# Fitting a nanobody to a DUF5655 protein

A histidine flanked by an aspartate and a proline marks a surface loop of our target, a bacterial DUF5655 domain-containing protein. Our nanobody is modelled against this loop, a second loop and a neighboring helix. Every structure and outcome here is a computer prediction, and none is measured.

Target: MTETEYTVDELFIGKAPTVRAVYDKLLTHLRTFGPVHEQPKKTSIHLANTSGFAGVHTRKNYFILNIRSDHPIDSPRIVKAEQVSKSRYHQEVKIESLDDVDVELLAWLKEAYDLSR

Starting nanobody: QVQLQESGGGLVQAGGSLRLSCTTSGFTGSINYMSWFRQAPGEEREFVGRIYLTGGELRYADSVKGRFTISRDNAKNTFYLQMNSLKTEDTAVYYCAAFDKRTLDRYWGQGTQVTVSS

This is the structural model for those sequences.
Amino acid sequence: MTETEYTVDELFIGKAPTVRAVYDKLLTHLRTFGPVHEQPKKTSIHLANTSGFAGVHTRKNYFILNIRSDHPIDSPRIVKAEQVSKSRYHQEVKIESLDDVDVELLAWLKEAYDLSR
Amino acid sequence: QVQLQESGGGLVQAGGSLRLSCTTSGFTGSINYMSWFRQAPGEEREFVGRIYLTGGELRYADSVKGRFTISRDNAKNTFYLQMNSLKTEDTAVYYCAAFDKRTLDRYWGQGTQVTVSS
Repeated sequence: MTETEYTVDELFIGKAPTVRAVYDKLLTHLRTFGPVHEQPKKTSIHLANTSGFAGVHTRKNYFILNIRSDHPIDSPRIVKAEQVSKSRYHQEVKIESLDDVDVELLAWLKEAYDLSR
Repeated sequence: QVQLQESGGGLVQAGGSLRLSCTTSGFTGSINYMSWFRQAPGEEREFVGRIYLTGGELRYADSVKGRFTISRDNAKNTFYLQMNSLKTEDTAVYYCAAFDKRTLDRYWGQGTQVTVSS
């Protein structure tokens, strides 16, 4: 599978304008933690520093944010959770509005970011 | 300064029990939870369990559920990991860690070795 020729912009085609606006707000906050590389794939955007720490799966009116962690996150906001190895968990959160990018979400993402250093 | 120090590690036979301690100092009101992790040689660090400081809610990794118990003694600023029905797979260096939700930093102890012999 080659990943050449995918772009971030095309993952938002046909999606509500708020989806891109919320993504842009999220990315702005993440970049206060340090370098963040957008790695667009066929159906998602992987976010990475040295390694991947989050993934964005766009939908018509929201996106699903997949968050890397070394522990399970206990919150009603988690819509899907999976332990992918002894040391690695993935949690998914539905992000529908600017208000969903809050202090709690950013704390989870800071821990994820620190794992990717 | 947030500091954590593990103790109580040692050699134990499979099926046995051992209690680890994590003595803490400098915890602020923004420390959200304390976790136990372990790391076997050549492996990445693995989550064992967590206690939230507000409310005391507990979470355990599936691999230790029913065998390990976290508890807290506030008077001694100490958390415990009671490990029962130990298996050779539990052999690792055990670490405690605390997360500060205000600074978004995680603080680690230095670790204590647990060795489970068959």

Numbering runs sequentially along each chain rather than by an antibody scheme. The binder's CDR1 and CDR2 face the target's Asp70–Asp74 loop, which holds that histidine, His71. CDR3 reaches the target helix bearing Ala107, Lys110 and Glu111. Each mutant is made from and compared with the working design, the best so far.

## The histidine loop and its neighboring helix

Binder Arg59 lies against target Pro72 and forms a salt bridge with Asp74, while binder Arg106 pairs with target Asp70 and Glu111. What follows from R59H and R106Y together? A large predicted loss. The mutant cannot be placed reliably, plausibly because neither replacement offers these acids a full positive charge.

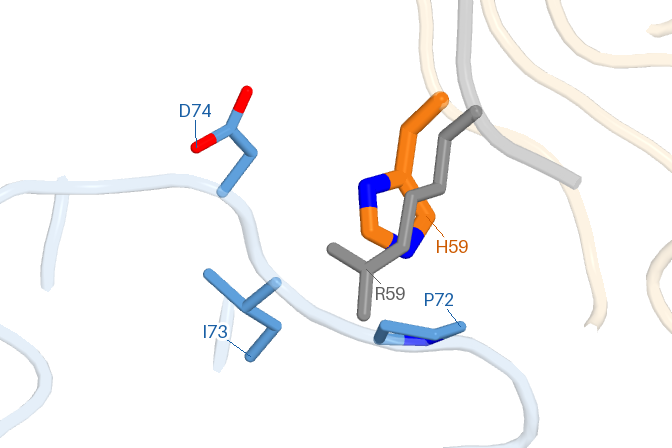
R59H is shown by target Pro72, Ile73 and Asp74, with the old side chain gray, the new one orange and the target's residues blue. The close-ups each come from a single predicted structure, whose polar contacts are dashed; the text follows the consensus of the predictions, so the two can differ.

What about Y52I with L104I, where the tyrosine grazes target Asp74 and the leucine rests on target Ala107 and Lys110? The pair is predicted to be deleterious, and no dependable pose emerges. Isoleucine branches close to the backbone and may fit awkwardly, but either mutation could be responsible.

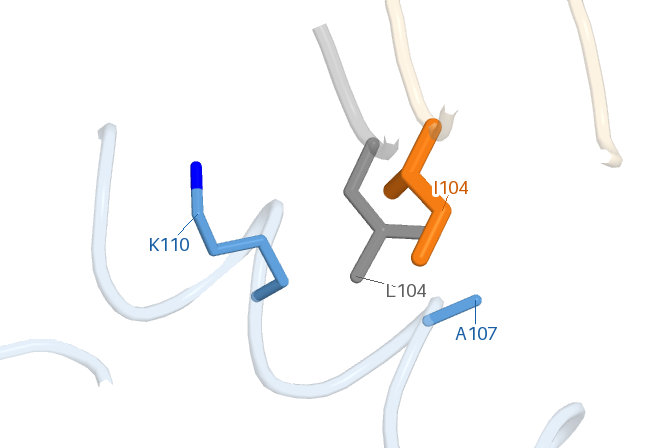
L104I appears beside target Ala107 and Lys110.

Tyr33 in CDR1 hydrogen-bonds to target His71 and Glu111. How does Y33L fare? It is expected to be a weaker binder. Leu33 makes no lasting contact, and framework Phe47 loses touch with target Tyr89. Leucine probably lacks the reach and the polar tip this spot favors.

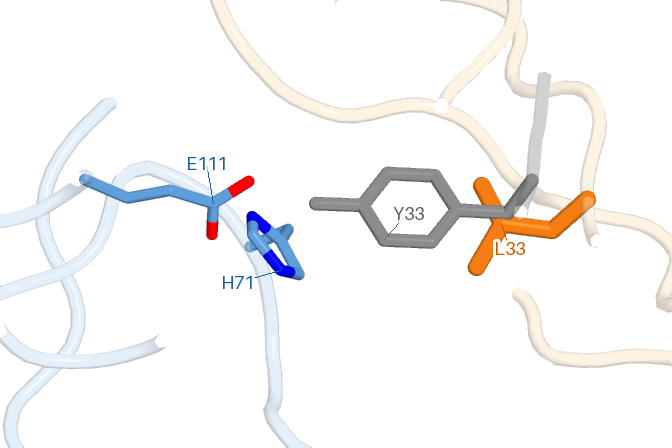
Y33L is drawn with target His71 and Glu111.

Suppose Y33W replaces that same tyrosine while R106Y replaces the partner of target Asp70 and Glu111? The mutant is far inferior by the score, with no trustworthy placement. Lost charge is a likely cause, though tryptophan's bulk may contribute.

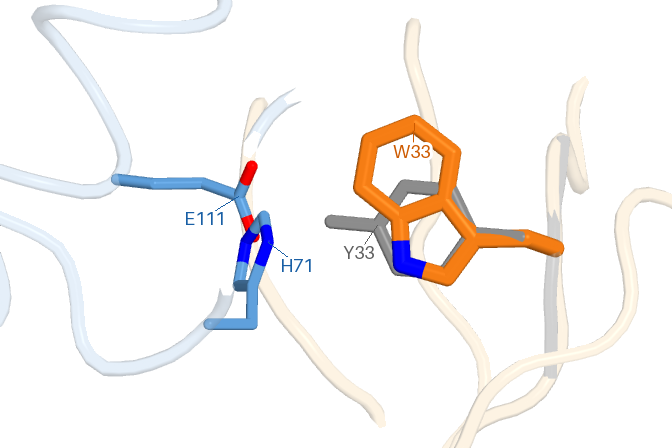
Y33W, laid onto the earlier design's pose, is shown with target His71 and Glu111.

And if Y33K puts lysine where tyrosine bonds to target His71 and Glu111? This is predicted to be neutral, so the working design keeps tyrosine. Lys33 hydrogen-bonds to His71 and forms a salt bridge with Glu111, suggesting that a long hydrogen-bond donor can serve here without a ring.

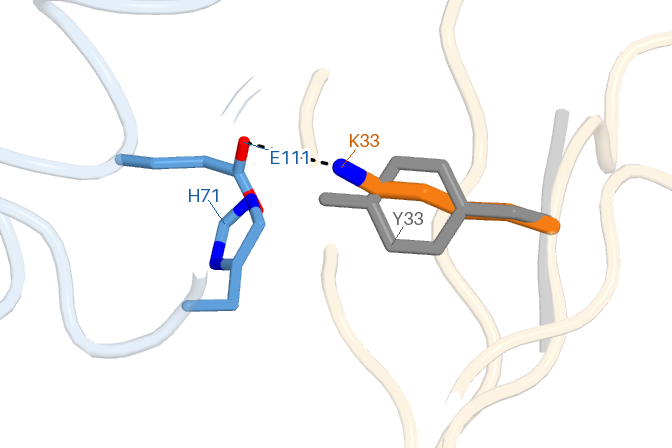
Y33K appears with target His71 and Glu111.

Y33F removes the hydroxyl directed at target His71 and Glu111. What happens when it accompanies R106Y, at the arginine paired with target Asp70 and Glu111? The predicted loss is large and the binding mode uncertain. Every mutant containing R106Y has fallen steeply, which casts suspicion on that mutation without isolating it.

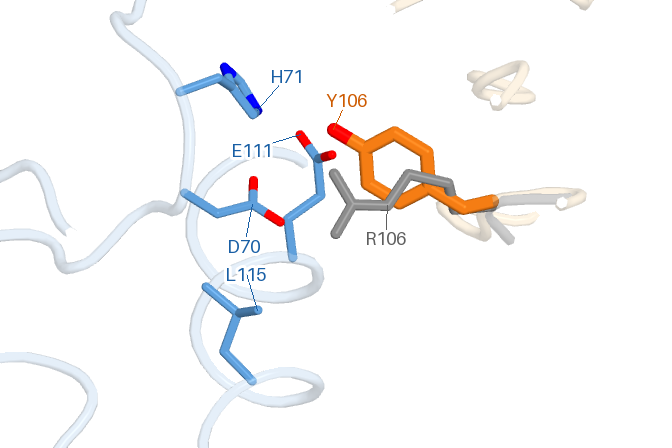
R106Y, laid onto the earlier design's pose, is shown with target Asp70, His71, Glu111 and Leu115.

## CDR3 on the helix, CDR2 on the loop

Binder Leu104 sits against target Ala107 and Lys110. What does L104F bring? A predicted gain, and this mutant becomes the working design. Phe104 lies on target Val103, Glu104 and Ala107, where its ring may cover more of the helix.

Other contacts change too. Framework Phe37 meets target His71, and framework Glu44 pairs with target Arg68. Binder Tyr33 loses its hydrogen bonds and binder Arg50 its salt bridge to target Asp74, so the gain probably reflects a trade across the interface.

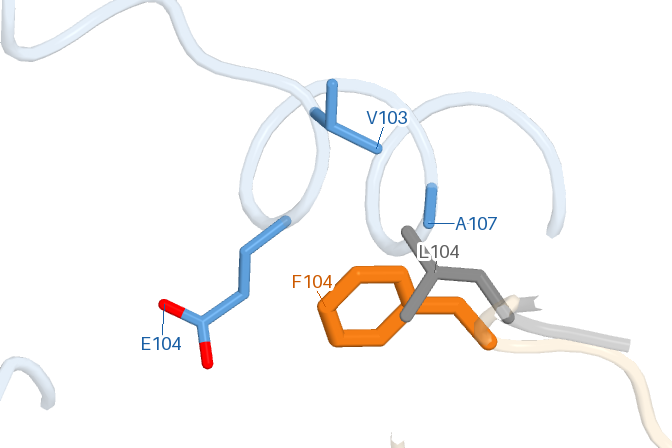
L104F is shown with target Val103, Glu104 and Ala107, the old binder laid onto the new pose.

Binder Arg50 now hydrogen-bonds to the backbone of target Pro72, and binder Tyr52 to target Asp74. What if R50H and Y52R move the arginine along CDR2? The result is expected to be a much weaker binder, with no reliable pose. Perhaps the location of the charge matters more than its mere presence.

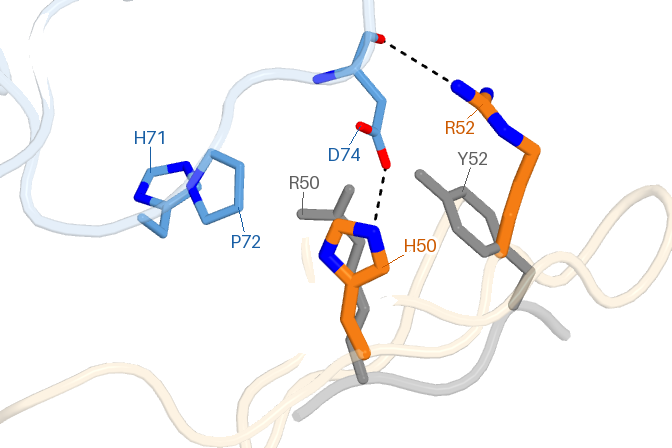
R50H and Y52R appear with target His71, Pro72 and Asp74.

How about R59I with F104P, changing the arginine against target Pro72 and the ring on target Val103, Glu104 and Ala107? Together they are predicted to be strongly deleterious. The complex is too uncertain to read, but proline may distort CDR3, and isoleucine removes a charge near an acidic loop.

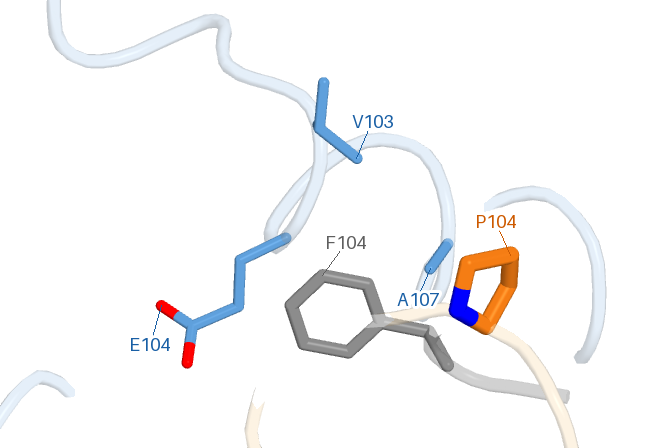
F104P is drawn beside target Val103, Glu104 and Ala107.

What does R50Y do alone, at the arginine that bonds to the backbone of target Pro72? It gives a large predicted loss and leaves the placement unresolved. A rigid, neutral ring may be unable to reach that backbone as a flexible, positive side chain does.

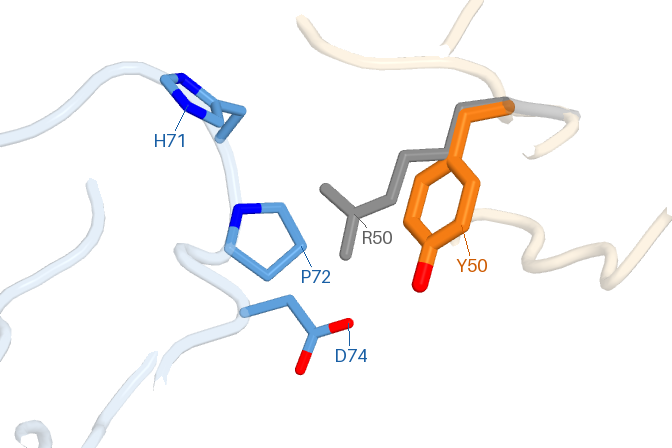
R50Y, laid onto the earlier design's pose, is shown with target His71, Pro72 and Asp74.

## CDR1 and the target's acidic pair

Binder Asn32 has no consistent contact with the target. Where does N32Y leave us? About level by the score, so it is not carried forward. Tyr32 only brushes target Glu104. The pose shifts, restoring some polar contacts of binder Tyr33 and Arg50 while breaking others of binder Glu44 and Tyr52, and these changes may cancel.

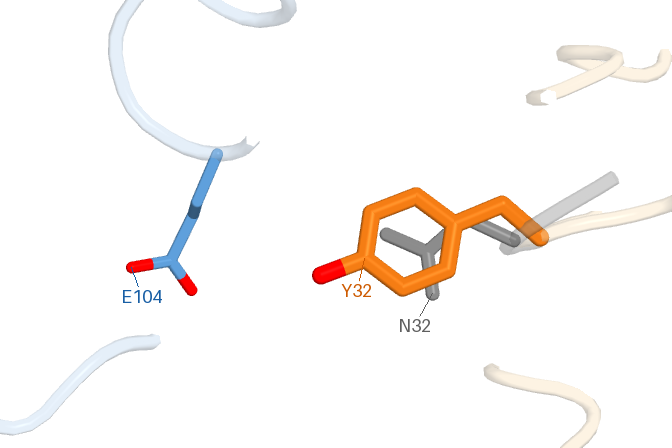
N32Y is shown with target Glu104, the old binder laid onto the new pose.

What happens when R106H alone alters the partner of target Asp70 and Glu111? The mutant is far inferior by the score and finds no convincing pose. Histidine is shorter and mostly uncharged at neutral pH, so it probably cannot span these acids.

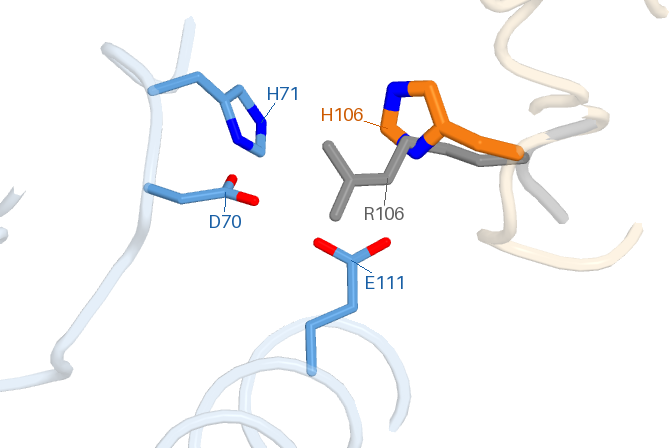
R106H, laid onto the earlier design's pose, appears with target Asp70, His71 and Glu111.

In the working design, binder Tyr33 only skims target His71. What should we expect of Y33F by itself? It is predicted to be deleterious, and Phe33 holds no steady contact. The hydroxyl seems to matter, although the tyrosine's faint contact in this pose does not explain why.

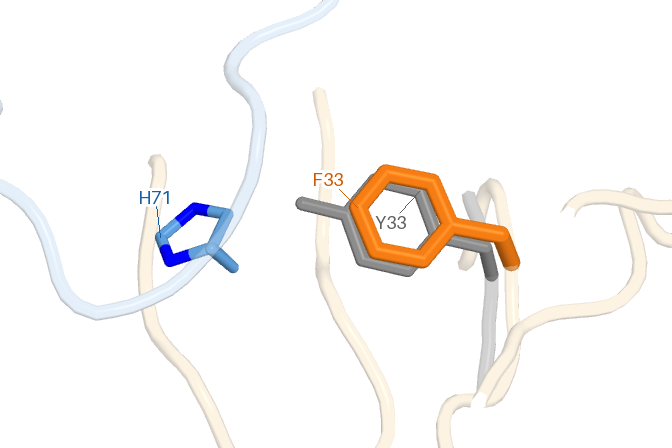
Y33F is drawn beside target His71.

And R106K, exchanging one base for another between target Asp70 and Glu111? The predicted loss is large, even though Lys106 keeps the salt bridges. Contacts elsewhere rearrange without clearly accounting for the drop. Arginine's broad, flat guanidinium group may offer a hydrogen-bonding geometry that lysine's amine cannot match.

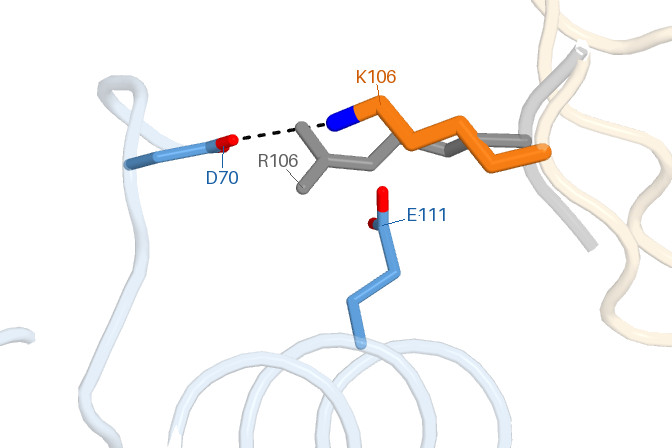
R106K is shown with target Asp70 and Glu111, the old binder laid onto the new pose.

What if R59I, at the arginine touching target Pro72, joins R106K at that same acidic pair? This mutant is expected to be a far weaker binder, and its pose is uncertain. Since R106K is so costly alone, we learn little about position 59.

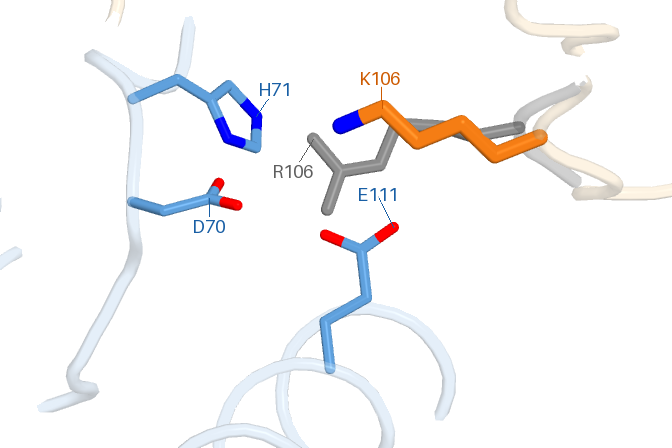
R106K, laid onto the earlier design's pose, appears with target Asp70, His71 and Glu111.

## The loop backbone and the helix face

Binder Arg50 bonds to the backbone of target Pro72, and binder Phe104 covers target Val103, Glu104 and Ala107. How do R50K and F104M fare together? They are predicted to be beneficial, and both enter the working design.

Lys50 keeps the backbone bond and adds a hydrogen bond to target His71 and a salt bridge with Asp74. Met104 nestles against target Phe33, Leu106, Ala107 and Lys110, with a backbone hydrogen bond to Lys110. Binder Tyr33 regains its bonds to target His71 and Glu111. The new side chains may let the binder meet loop and helix at once, but this mutant cannot apportion the credit.

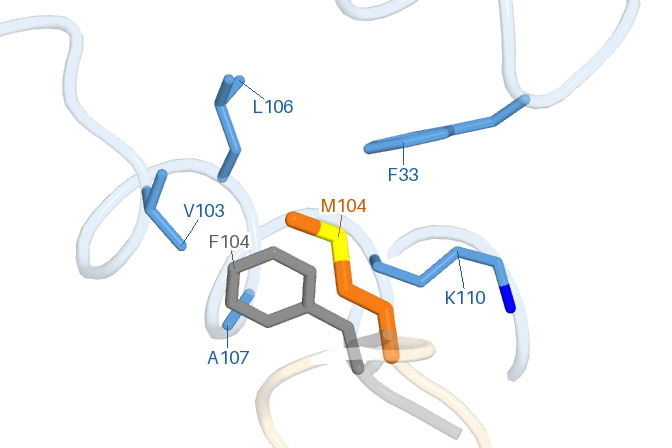
F104M is shown with target Phe33, Val103, Leu106, Ala107 and Lys110, the old binder laid onto the new pose.

With binder Met104 in place, what does K50R do at the lysine engaging target His71, Pro72 and Asp74? It brings a large predicted loss, so lysine stays. Arg50 retains only the Pro72 backbone bond, and binder Tyr33 again loses its hydrogen bonds. Lysine's compact tip probably fits this loop better. Its value in this background is now isolated, whereas methionine's is not.

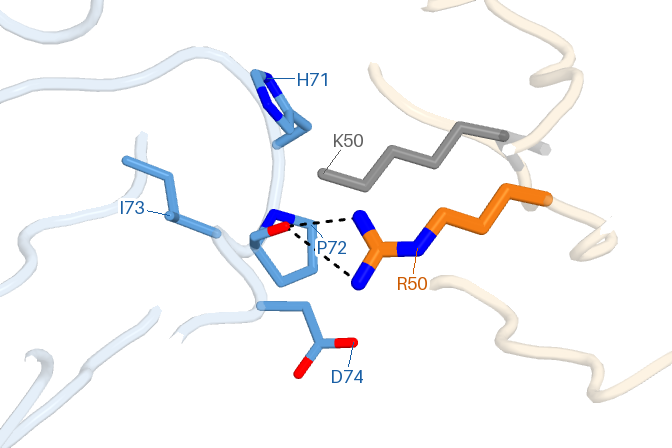
K50R appears with target His71, Pro72, Ile73 and Asp74.

## The whole interface

The best design carries R50K and L104M relative to the start. It is far superior to the start by the score, and its interface is predicted with confidence.

Final nanobody: QVQLQESGGGLVQAGGSLRLSCTTSGFTGSINYMSWFRQAPGEEREFVGKIYLTGGELRYADSVKGRFTISRDNAKNTFYLQMNSLKTEDTAVYYCAAFDKRTMDRYWGQGTQVTVSS

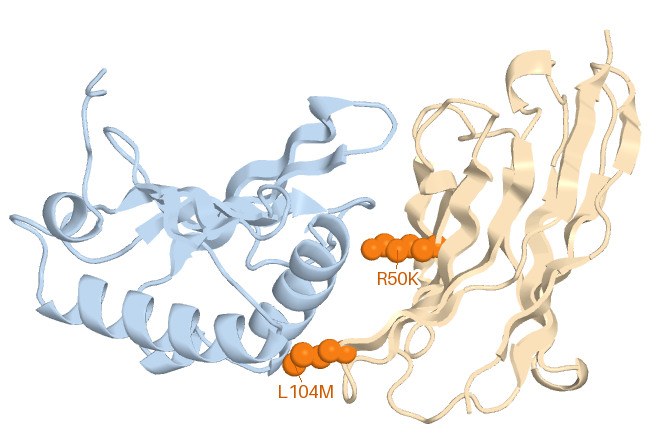
The final complex shows the target in pale blue and the binder in pale orange, with side chains that differ from the start as orange spheres.

What, then, does this target want? The predictions favor positive charges of particular shapes: arginine at binder position 106 between target Asp70 and Glu111, and lysine at 50 against target His71, Pro72 and Asp74. At binder position 33 they favor a long hydrogen-bond donor, tyrosine or, in the starting background, lysine. At 104 they favor a sizeable hydrophobic side chain on the helix, either phenylalanine or methionine accompanied by Lys50.

Binder Tyr52 and Arg59 also engage target Asp74, though neither is tested alone. Untested support comes from binder Phe37 and Phe47 at the histidine loop, Phe99 and Asp105 at the helix, and framework glutamates at target Lys86 and Ser87.

The predictions argue against leucine or phenylalanine at binder position 33, tyrosine at 50, and histidine at 106. They also warn against treating arginine and lysine as interchangeable, since position 106 prefers arginine while position 50, alongside Met104, prefers lysine.